The target is acyl carrier protein from Streptococcus.

Target sequence: MTKDEIYARIQKILVEQKGEDFLISPDLSLNDQIAEDSVEVMEFVISLEDEFGMDISDHDIENLTTLSDIVSYIQNKNVR

Starting antibody Fv, numbered sequentially along the heavy (H:) and light (L:) chains: VH: QITLKESGPTLVKPTQTLTLTCTVSGFSLTEFSVHWIRQPPGKALEWLGVIDDDGDLAYNAAFMSRLTITKDNSKNQVVLTMNNMDPVDTATYYCARYDVFVLAFDYWGQGTLVTVSS VL: DIQMTQSPSSLSASVGDRVTITCKASQDIGRLLAWYQQKPGKAPKLLIYDASSRDTGVPDRFSGSGYGTDFTFTISSLQPEDIATYFCQQTLSTPHTFGQGTKLEIK

Backbone model:
């Protein structure tokens, strides 16, 4: 799956969760800009797991800082 | 100034292989994906495939067995190869840049008409 | 594959008229829809992305709206230079399918 498609699907998730005016960029921070607390982090992660058909471990979540990190993680996990 | 330009043969015989080169300027192939799209005369646009900034690929399933997309980042070139051409493949072929901040094709080449006939 | 159904297929209007074109997606695409203008013999030009955002340099008379499956493109006051074919496209997933187009002519 190309990065273009992964970004598009994540944009759709974020607009549904945060509103139609939400803008994405590769440097968006997971724990600061995408989510405001641990509940929102887990809501977003569950949405990613459902959308991309994968399990994201708590350890891997800790290493995902930006949207570009998340996109690369998803791309690498789908290829393996 | 951002530009894309398609080059290659304009006439191909049935069963031959088409090779088109998209030469880009004003942006890096390490930062943007390039897609191939064609338009048969008087018909709708058909998406063919993409190579992204990391070199990952996706192809339209209808053409997948005949398509290969490659790139050379240092030469600013993206190459489309399409095997076993048929008269129904007669179309104008475009390369286009996709921008993830826009999630759309913001810049297109001028296109090149490829005619497939005996 | 996500199918994009565009209507009408052709349209004739006078200068100054309001023109409306619709596009329907076969499944929910959020706001991931673009509108393109294609003049005869030319490549498509991006007008609208994210359903409603105008690309740089696109006149204010062009607008878009919609979310989910139903989308609208509007020219508020038709100008002679707007003679073209207009296409919608979903940008959610590959293959990035296009509508069949709407050919716009001036009376």
């Amino acid at each position: 799956m190309t990065k273009d498609e992964i970004y598009a699907r994540i944009q759709k998730i974020l607009v549904e969760q945060k509103g139609e005016d939400f803008l994405i960029s590769p440097d968006l921070s997971l724990n600061d800009q995408i989510a405001e607390d641990s509940v929102e982090v887990m809501e977003f992660v569950i949405s990613l797991e459902d959308e991309f058909g994968m399990d994201i471990s708590d350890h891997d979540i800790e290493n995902l800082t930006t949207l570009s990190d998340i996109v690369s993680y998803i791309q690498n996990k789908n290829v393996r | 100034q951002i530009t894309l330009k398609e080059s290659g043969p304009t006439l191909v015989k049935p069963t031959q292989t088409l090779t088109l080169t998209c030469t880009v300027s004003g942006f890096s192939l390490t930062e943007f994906s390039v897609h191939w799209i064609r338009q048969p005369p008087g018909k709708a646009l058909e998406w063919l495939g993409v190579i992204d900034d990391d070199g990952d690929l996706a192809y339209n399933a209808a053409f997948m067995s005949r398509l290969t997309i490659t790139k050379d980042n240092s030469k600013n070139q993206v190459v489309l190869t399409m095997n076993n051409m048929d008269p129904v493949d007669t179309a104008t072929y475009y390369c286009a840049r996709y921008d993830v901040f826009v999630l759309a094709f913001d810049y297109w080449g001028q296109g090149t008409l490829v005619t497939v006939s005996s | 594959d996500i199918q994009m159904t565009q209507s009408p297929s052709s349209l004739s209007a006078s200068v100054g008229d309001r023109v409306t074109i619709t596009c329907k997606a076969s499944q929910d695409i959020g706001r991931l829809l673009a509108w393109y203008q294609q003049k005869p013999g030319k490549a498509p030009k991006l007008l609208i992305y994210d359903a409603s955002s105008r690309d740089t340099g696109v006149p204010d008379r062009f607008s878009g709206s919609g979310y989910g499956t139903d989308f609208t493109f509007t020219i508020s006051s038709l100008q002679p230079e707007d003679i073209a074919t207009y296409f919608c496209q979903q940008t959610l997933s590959t293959p990035h399918t296009f509508g069949q187009g709407t050919k716009l002519e001036i009376k």

All structures and shifts in binding described here were computed, and none was checked by measurement.

## Variant 1: CDR-H2 and CDR-L1

The changes H:D54L, H:A58V and L:L32N were together predicted to destabilize the complex severely. In the starting design, H:Asp54 formed a salt bridge with target Lys3, H:Ala58 grazed target Thr2, and L:Leu32 rested against Ala8 and Gln11 on a target helix. The variant could not be placed reliably on the target. Losing a charge pair or a hydrophobic contact could have contributed, but the effects were not separable. The starting design remained the current lead.

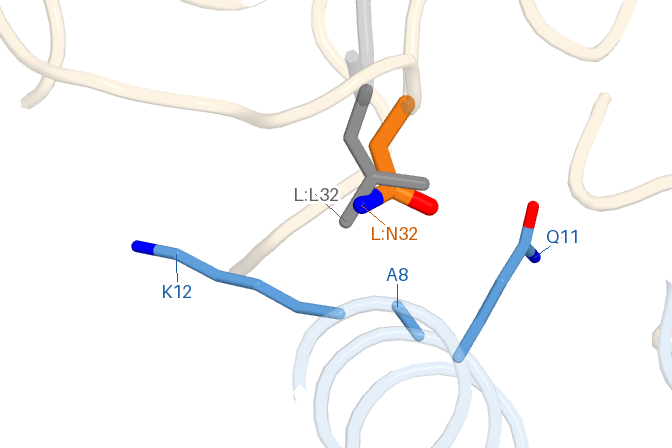
L:L32N is shown with the old side chain in gray, the new one in orange, and target Ala8, Gln11 and Lys12 in blue. In every panel, a dashed line is a polar contact in that particular model; the discussion ignores those that don't recur across predictions.

## Variant 2: two CDR-L3 positions

With L:L92T and L:T94K, the antibody was predicted to bind far more weakly. L:Leu92 had lain against target Arg9 and Lys12, while L:Thr94 hydrogen-bonded to target Glu5. Lysine near a glutamate looks attractive, but it is much longer than threonine and may not have fitted. No dependable model of the complex emerged to check that idea.

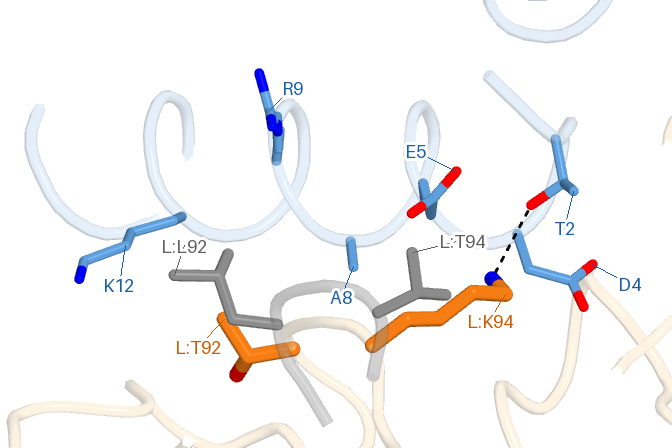
L:T94K and L:L92T are shown with target Thr2, Asp4, Glu5, Ala8, Arg9 and Lys12.

## Variant 3: hydrophobic swaps

H:V50I plus H:F101L was expected neither to help nor to hurt. H:Ile50 made fuller contact with target Thr2 and Asp4 than valine had, and H:Leu101 covered target Ser25 and Pro26 as phenylalanine did. L:Tyr67 also met target Val15. The extra contact brought no evident benefit, and neither change was kept.

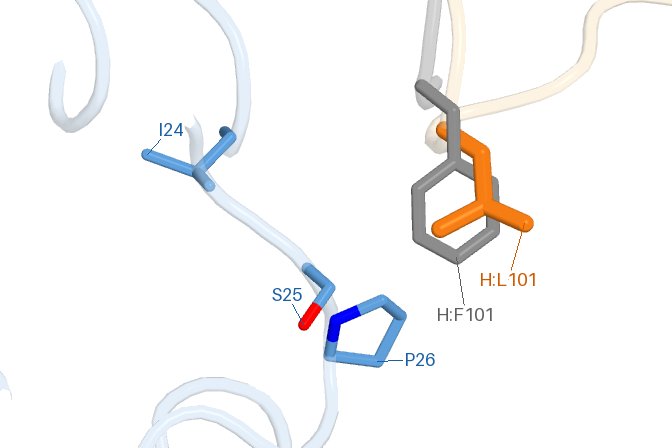
H:F101L appears beside target Ile24, Ser25 and Pro26.

## Variant 4: tryptophan in CDR-L1

L:L32W alone was expected to hurt binding badly. The leucine had fitted against target Ala8 and Gln11, whereas the tryptophan variant had no convincing bound arrangement. A plausible reading is that the space beside this helix was too tight for an indole ring, however hydrophobic.

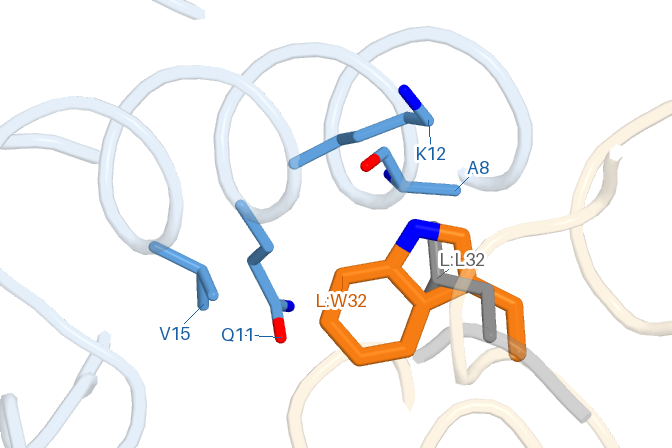
L:L32W is drawn with target Ala8, Gln11, Lys12 and Val15.

## Variant 5: asparagine in CDR-L3

The single change L:L92N was predicted to destabilize the complex greatly. Target Arg9 and Lys12 have charged tips, but their long hydrocarbon stems offer a surface that suits leucine. Polar asparagine probably covered it poorly, although the variant's placement was too uncertain to show this. The loss of this leucine might also have been enough to explain variant 2.

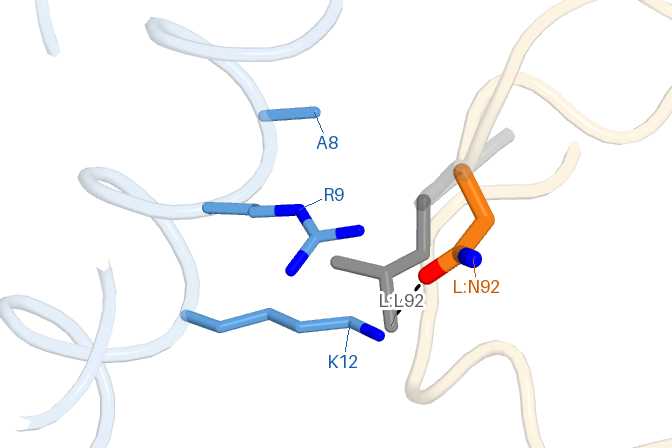
L:L92N is shown near target Ala8, Arg9 and Lys12.

## Variant 6: a longer acid in CDR-H2

H:D53E left predicted binding about where it was. The aspartate had only brushed target Lys3, and the longer glutamate brought its negative charge near target Asp4. That potential repulsion carried no clear cost, but the change offered no gain and was dropped.

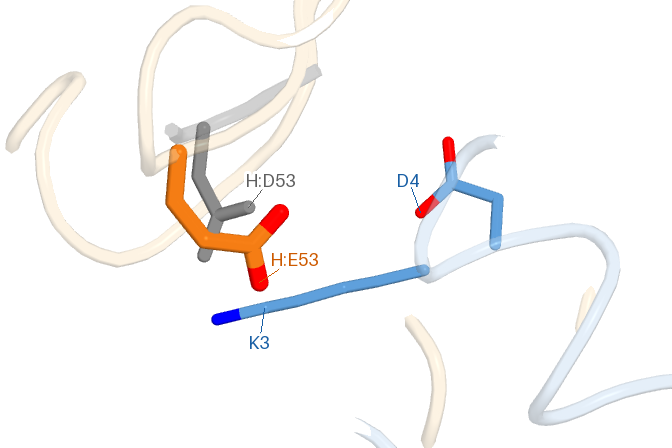
H:D53E appears with target Lys3 and Asp4.

## Variant 7: leucine and histidine

The variant carrying H:A58L and L:R31H was predicted to bind more weakly. L:Arg31 had touched target Val15 and hydrogen-bonded to the backbone of target Glu20 and Phe22. The shorter histidine kept only the Val15 contact. H:Leu58 settled against target Thr2, while H:Asp52 lost its contact there and its hydrogen bonds to target Gln75 and the Lys3 backbone. Either set of losses could account for the result.

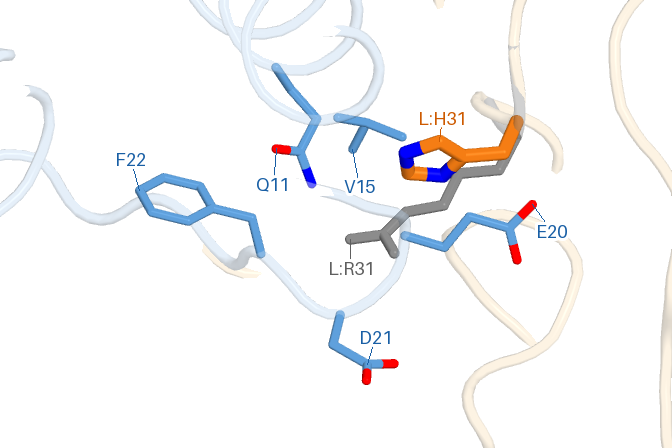
L:R31H is drawn with target Gln11, Val15, Glu20, Asp21 and Phe22.

## Variant 8: changes across three loops

Combining H:S33D, H:V100A and L:D28I was expected to hurt a great deal. H:Ser33 had hydrogen-bonded to target Asp4, H:Val100 had leaned on target Tyr7, and L:Asp28 had paired with target Lys12, though close to the like charge of target Glu16. No trustworthy complex was obtained. Setting an acid against Asp4, trimming a hydrophobic contact and removing a salt bridge were all possible causes.

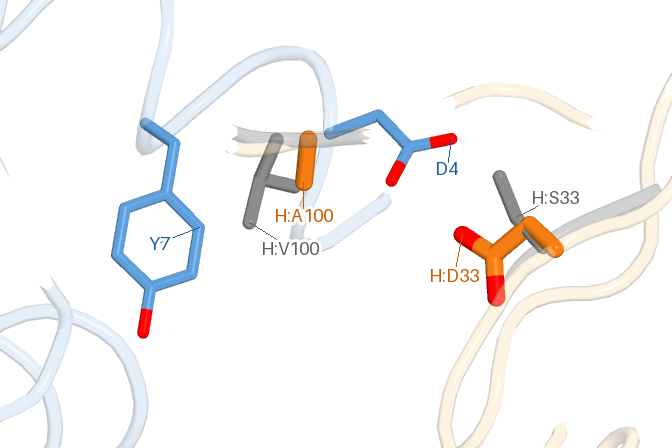
H:V100A and H:S33D are laid onto the earlier design's pose, with target Asp4 and Tyr7.

## Variant 9: CDR-H2 and CDR-H3

H:D54Y with H:Y98K made no appreciable difference to predicted stability. H:Tyr54 exchanged the salt bridge to target Lys3 for a hydrogen bond to target Ser72 and contact with Gln75. H:Lys98 lay against target Asp4, as tyrosine had, without forming a salt bridge, and L:Tyr67 reached target Val15. The Lys3 charge pair thus appeared replaceable. Neither change was retained.

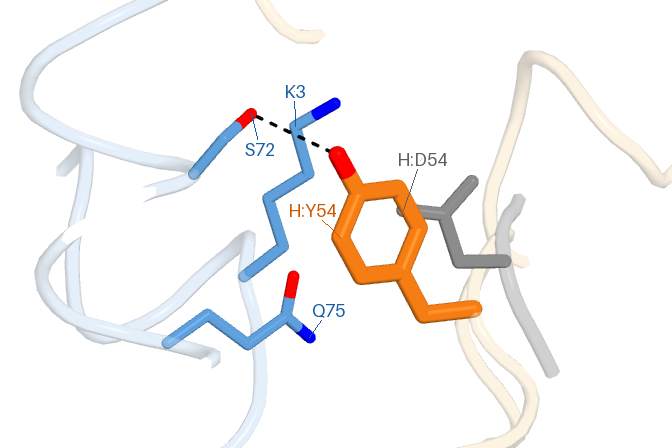
H:D54Y is shown with target Lys3, Ser72 and Gln75.

## Variant 10: glycine in CDR-H1

On its own, H:S33G was predicted to destabilize the complex. The serine had hydrogen-bonded to target Asp4, and glycine made no lasting contact with the target. This suggests that the small hydroxyl was a useful partner for the carboxylate, though added backbone flexibility may also have mattered.

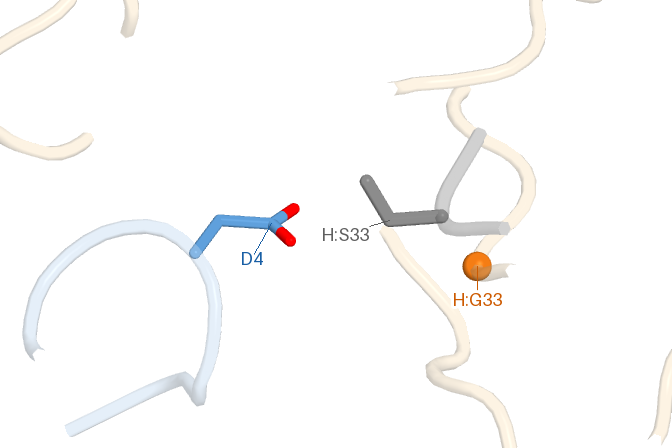
H:S33G appears next to target Asp4.

## Variant 11: serine and arginine

With H:G55S and H:F101R, the antibody was predicted to bind more tightly, and it became the current lead. Neither glycine nor serine at H:55 engaged the target consistently. H:Arg101 rested on target Pro26, where phenylalanine had covered Ser25 as well. These contacts do not explain the gain, and neither change can be credited alone. Both were carried forward.

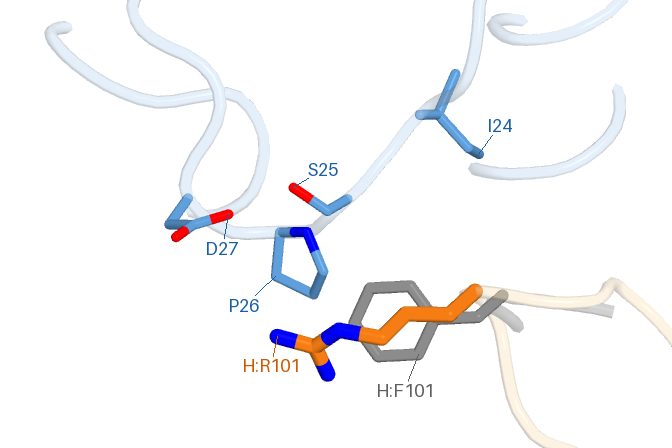
H:F101R is drawn with target Ile24, Ser25, Pro26 and Asp27.

## Variant 12: removing a CDR-H3 hydroxyl

Adding H:Y98F to the current lead was expected to help, and the change was kept. Both rings sat against target Asp4, and the tyrosine hydroxyl had made no hydrogen bond to the target. Removing it may have spared the cost of partly burying an unpaired polar group while preserving the ring's fit.

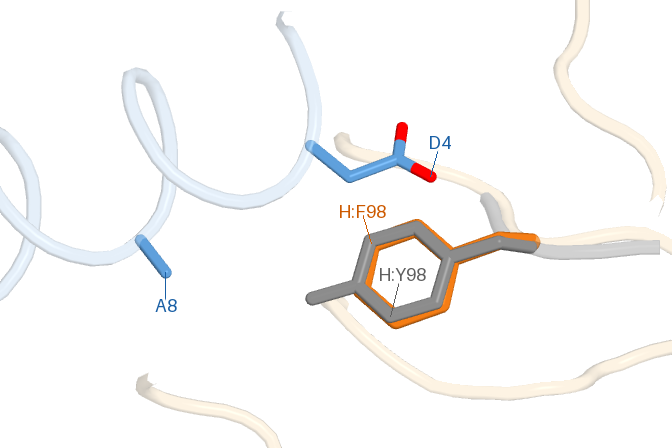
H:Y98F is shown beside target Asp4 and Ala8.

## Variant 13: lysine in CDR-L1

The L:L32K variant was predicted to bind much more weakly than the current lead. Lysine still contacted target Ala8 and Gln11 and even hydrogen-bonded to Gln11, while L:Thr94 engaged target Glu5 more fully. However, H:Asp52 lost its hold on target Thr2 and the Lys3 backbone, and H:Asp53 came away from Lys3. A charge in this snug site may have been costly to bury and shifted the whole interface. Together with the asparagine and tryptophan variants, this pointed to a need for a medium-sized nonpolar side chain.

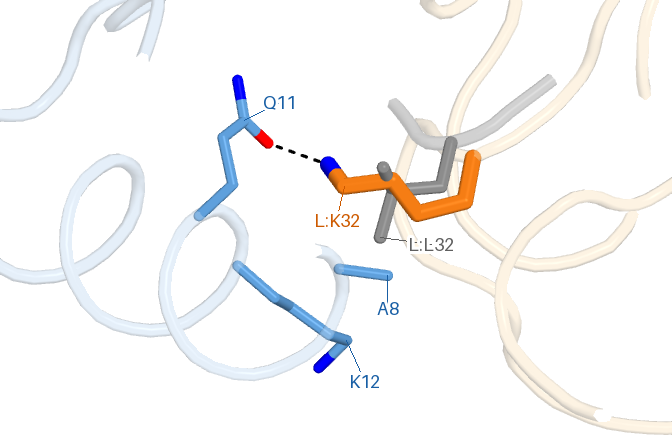
L:L32K appears with target Ala8, Gln11 and Lys12.

## Variant 14: rearranging acidic residues

Together, H:D54E, H:D56V and L:S93E were predicted to stabilize the complex, and all three entered the current lead. H:Glu54 gave up the salt bridge to target Lys3 and found no regular partner. H:Val56 lost aspartate's hydrogen bond to target Gln75 but nestled against both Gln75 and Thr2. L:Glu93 only skimmed target Glu5 and Arg9, whereas serine had sat against Glu5.

Elsewhere, H:Asp52 took over from H:Asp53 in lying against target Lys3, L:Arg31 reached target Gln11, and L:Thr94 added a backbone hydrogen bond to target Glu5. L:Leu92 lost touch with target Lys12. Better nonpolar packing at H:56 is one reasonable explanation, but no variant isolated it.

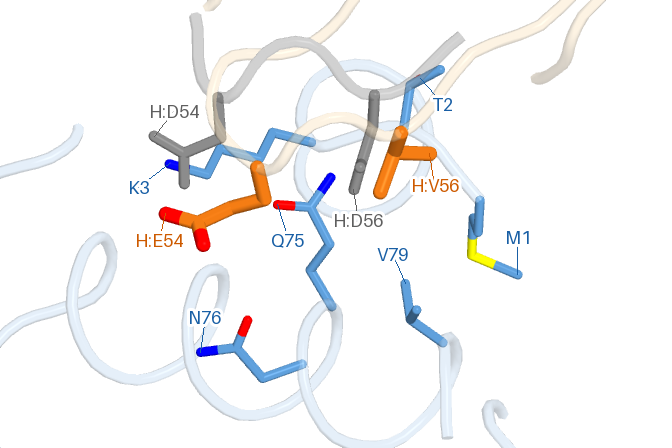
H:D56V and H:D54E are shown with target Met1, Thr2, Lys3, Gln75, Asn76 and Val79.

## Variant 15: arginine and tyrosine

A large loss of stability was predicted for H:F98R with L:R31Y. H:Arg98 stayed against target Asp4 but gained no salt bridge. L:Tyr31 touched target Val15 and Glu20 and hydrogen-bonded to Glu20, yet lacked arginine's contact with Gln11 and its bonds to the Glu20 and Phe22 backbone. H:Asp52 also stopped packing against target Lys3. Since a positive charge at H:98 had been tolerated in variant 9, losing L:Arg31 seems the likelier cause, though both changes may have contributed.

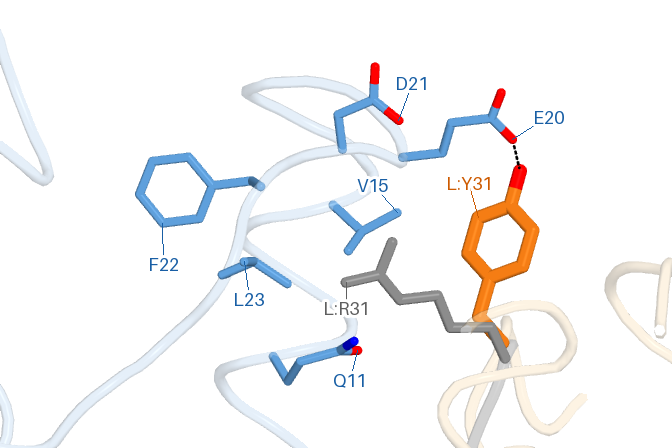
L:R31Y is drawn with target Gln11, Val15 and Glu20 through Leu23.

## Variant 16: CDR-H3 and CDR-L3

H:L103Y, L:L92R and L:T94R were jointly expected to hurt severely, so the current lead stood. H:Leu103 had covered target Tyr7, Ala8 and Gln11, L:Leu92 had met target Ala8 and Arg9, and L:Thr94 had hydrogen-bonded to target Glu5. The variant's binding geometry could not be determined with confidence. The larger side chains may have crowded the helix, and L:Arg92 may have been repelled by target Arg9.

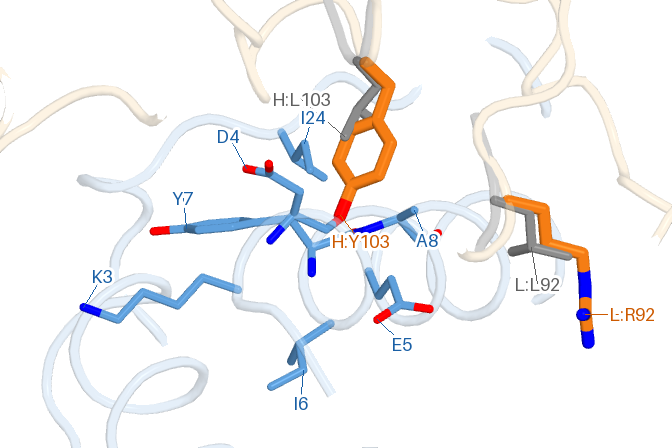
H:L103Y and L:L92R are laid onto the earlier design's pose, with target Lys3 through Ala8 and Ile24.

## The best design and what the predictions favor

Variant 14 was the best overall and was predicted to bind far more tightly than the starting design. It carried H:D54E, H:G55S, H:D56V, H:Y98F, H:F101R and L:S93E, and its interface was modelled with confidence.

Final sequence: VH: QITLKESGPTLVKPTQTLTLTCTVSGFSLTEFSVHWIRQPPGKALEWLGVIDDESVLAYNAAFMSRLTITKDNSKNQVVLTMNNMDPVDTATYYCARFDVRVLAFDYWGQGTLVTVSS VL: DIQMTQSPSSLSASVGDRVTITCKASQDIGRLLAWYQQKPGKAPKLLIYDASSRDTGVPDRFSGSGYGTDFTFTISSLQPEDIATYFCQQTLETPHTFGQGTKLEIK

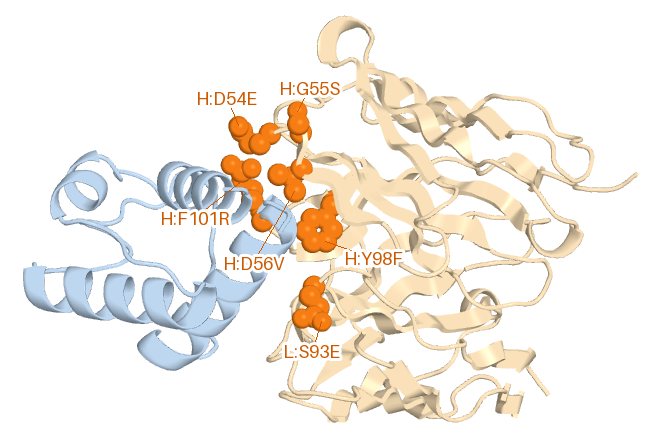
The whole final complex is shown with the target in pale blue, the binder in pale orange, and side chains that differ from the start as orange spheres.

The predictions favor medium-sized hydrophobic side chains on the target helix around Ala8. The evidence was strongest for L:Leu32 and L:Leu92, where single replacements were very costly. H:Leu103 shared that surface but was changed only in combination.

Around this patch, they favor polar groups with the right reach. H:Ser33 and H:His35 bonded to target Asp4, L:Thr94 to target Glu5, and L:Arg31 to the target backbone at Glu20 and Phe22. H:Asp52 held target Lys3 and Gln75, L:Asp50 met target Gln11, and L:Asp28 paired with target Lys12. Of these binder residues, only H:Ser33 was tested alone.

Phenylalanine was preferred to tyrosine at H:98. Valine at H:56 and arginine at H:101 belonged to favorable combinations, while H:53 and H:54 allowed some variation. The predictions argue against bulk or charge at L:32, polar replacements for L:Leu92, stripping the side chain from H:Ser33 and, less certainly, replacing L:Arg31 or putting a long basic residue at L:94.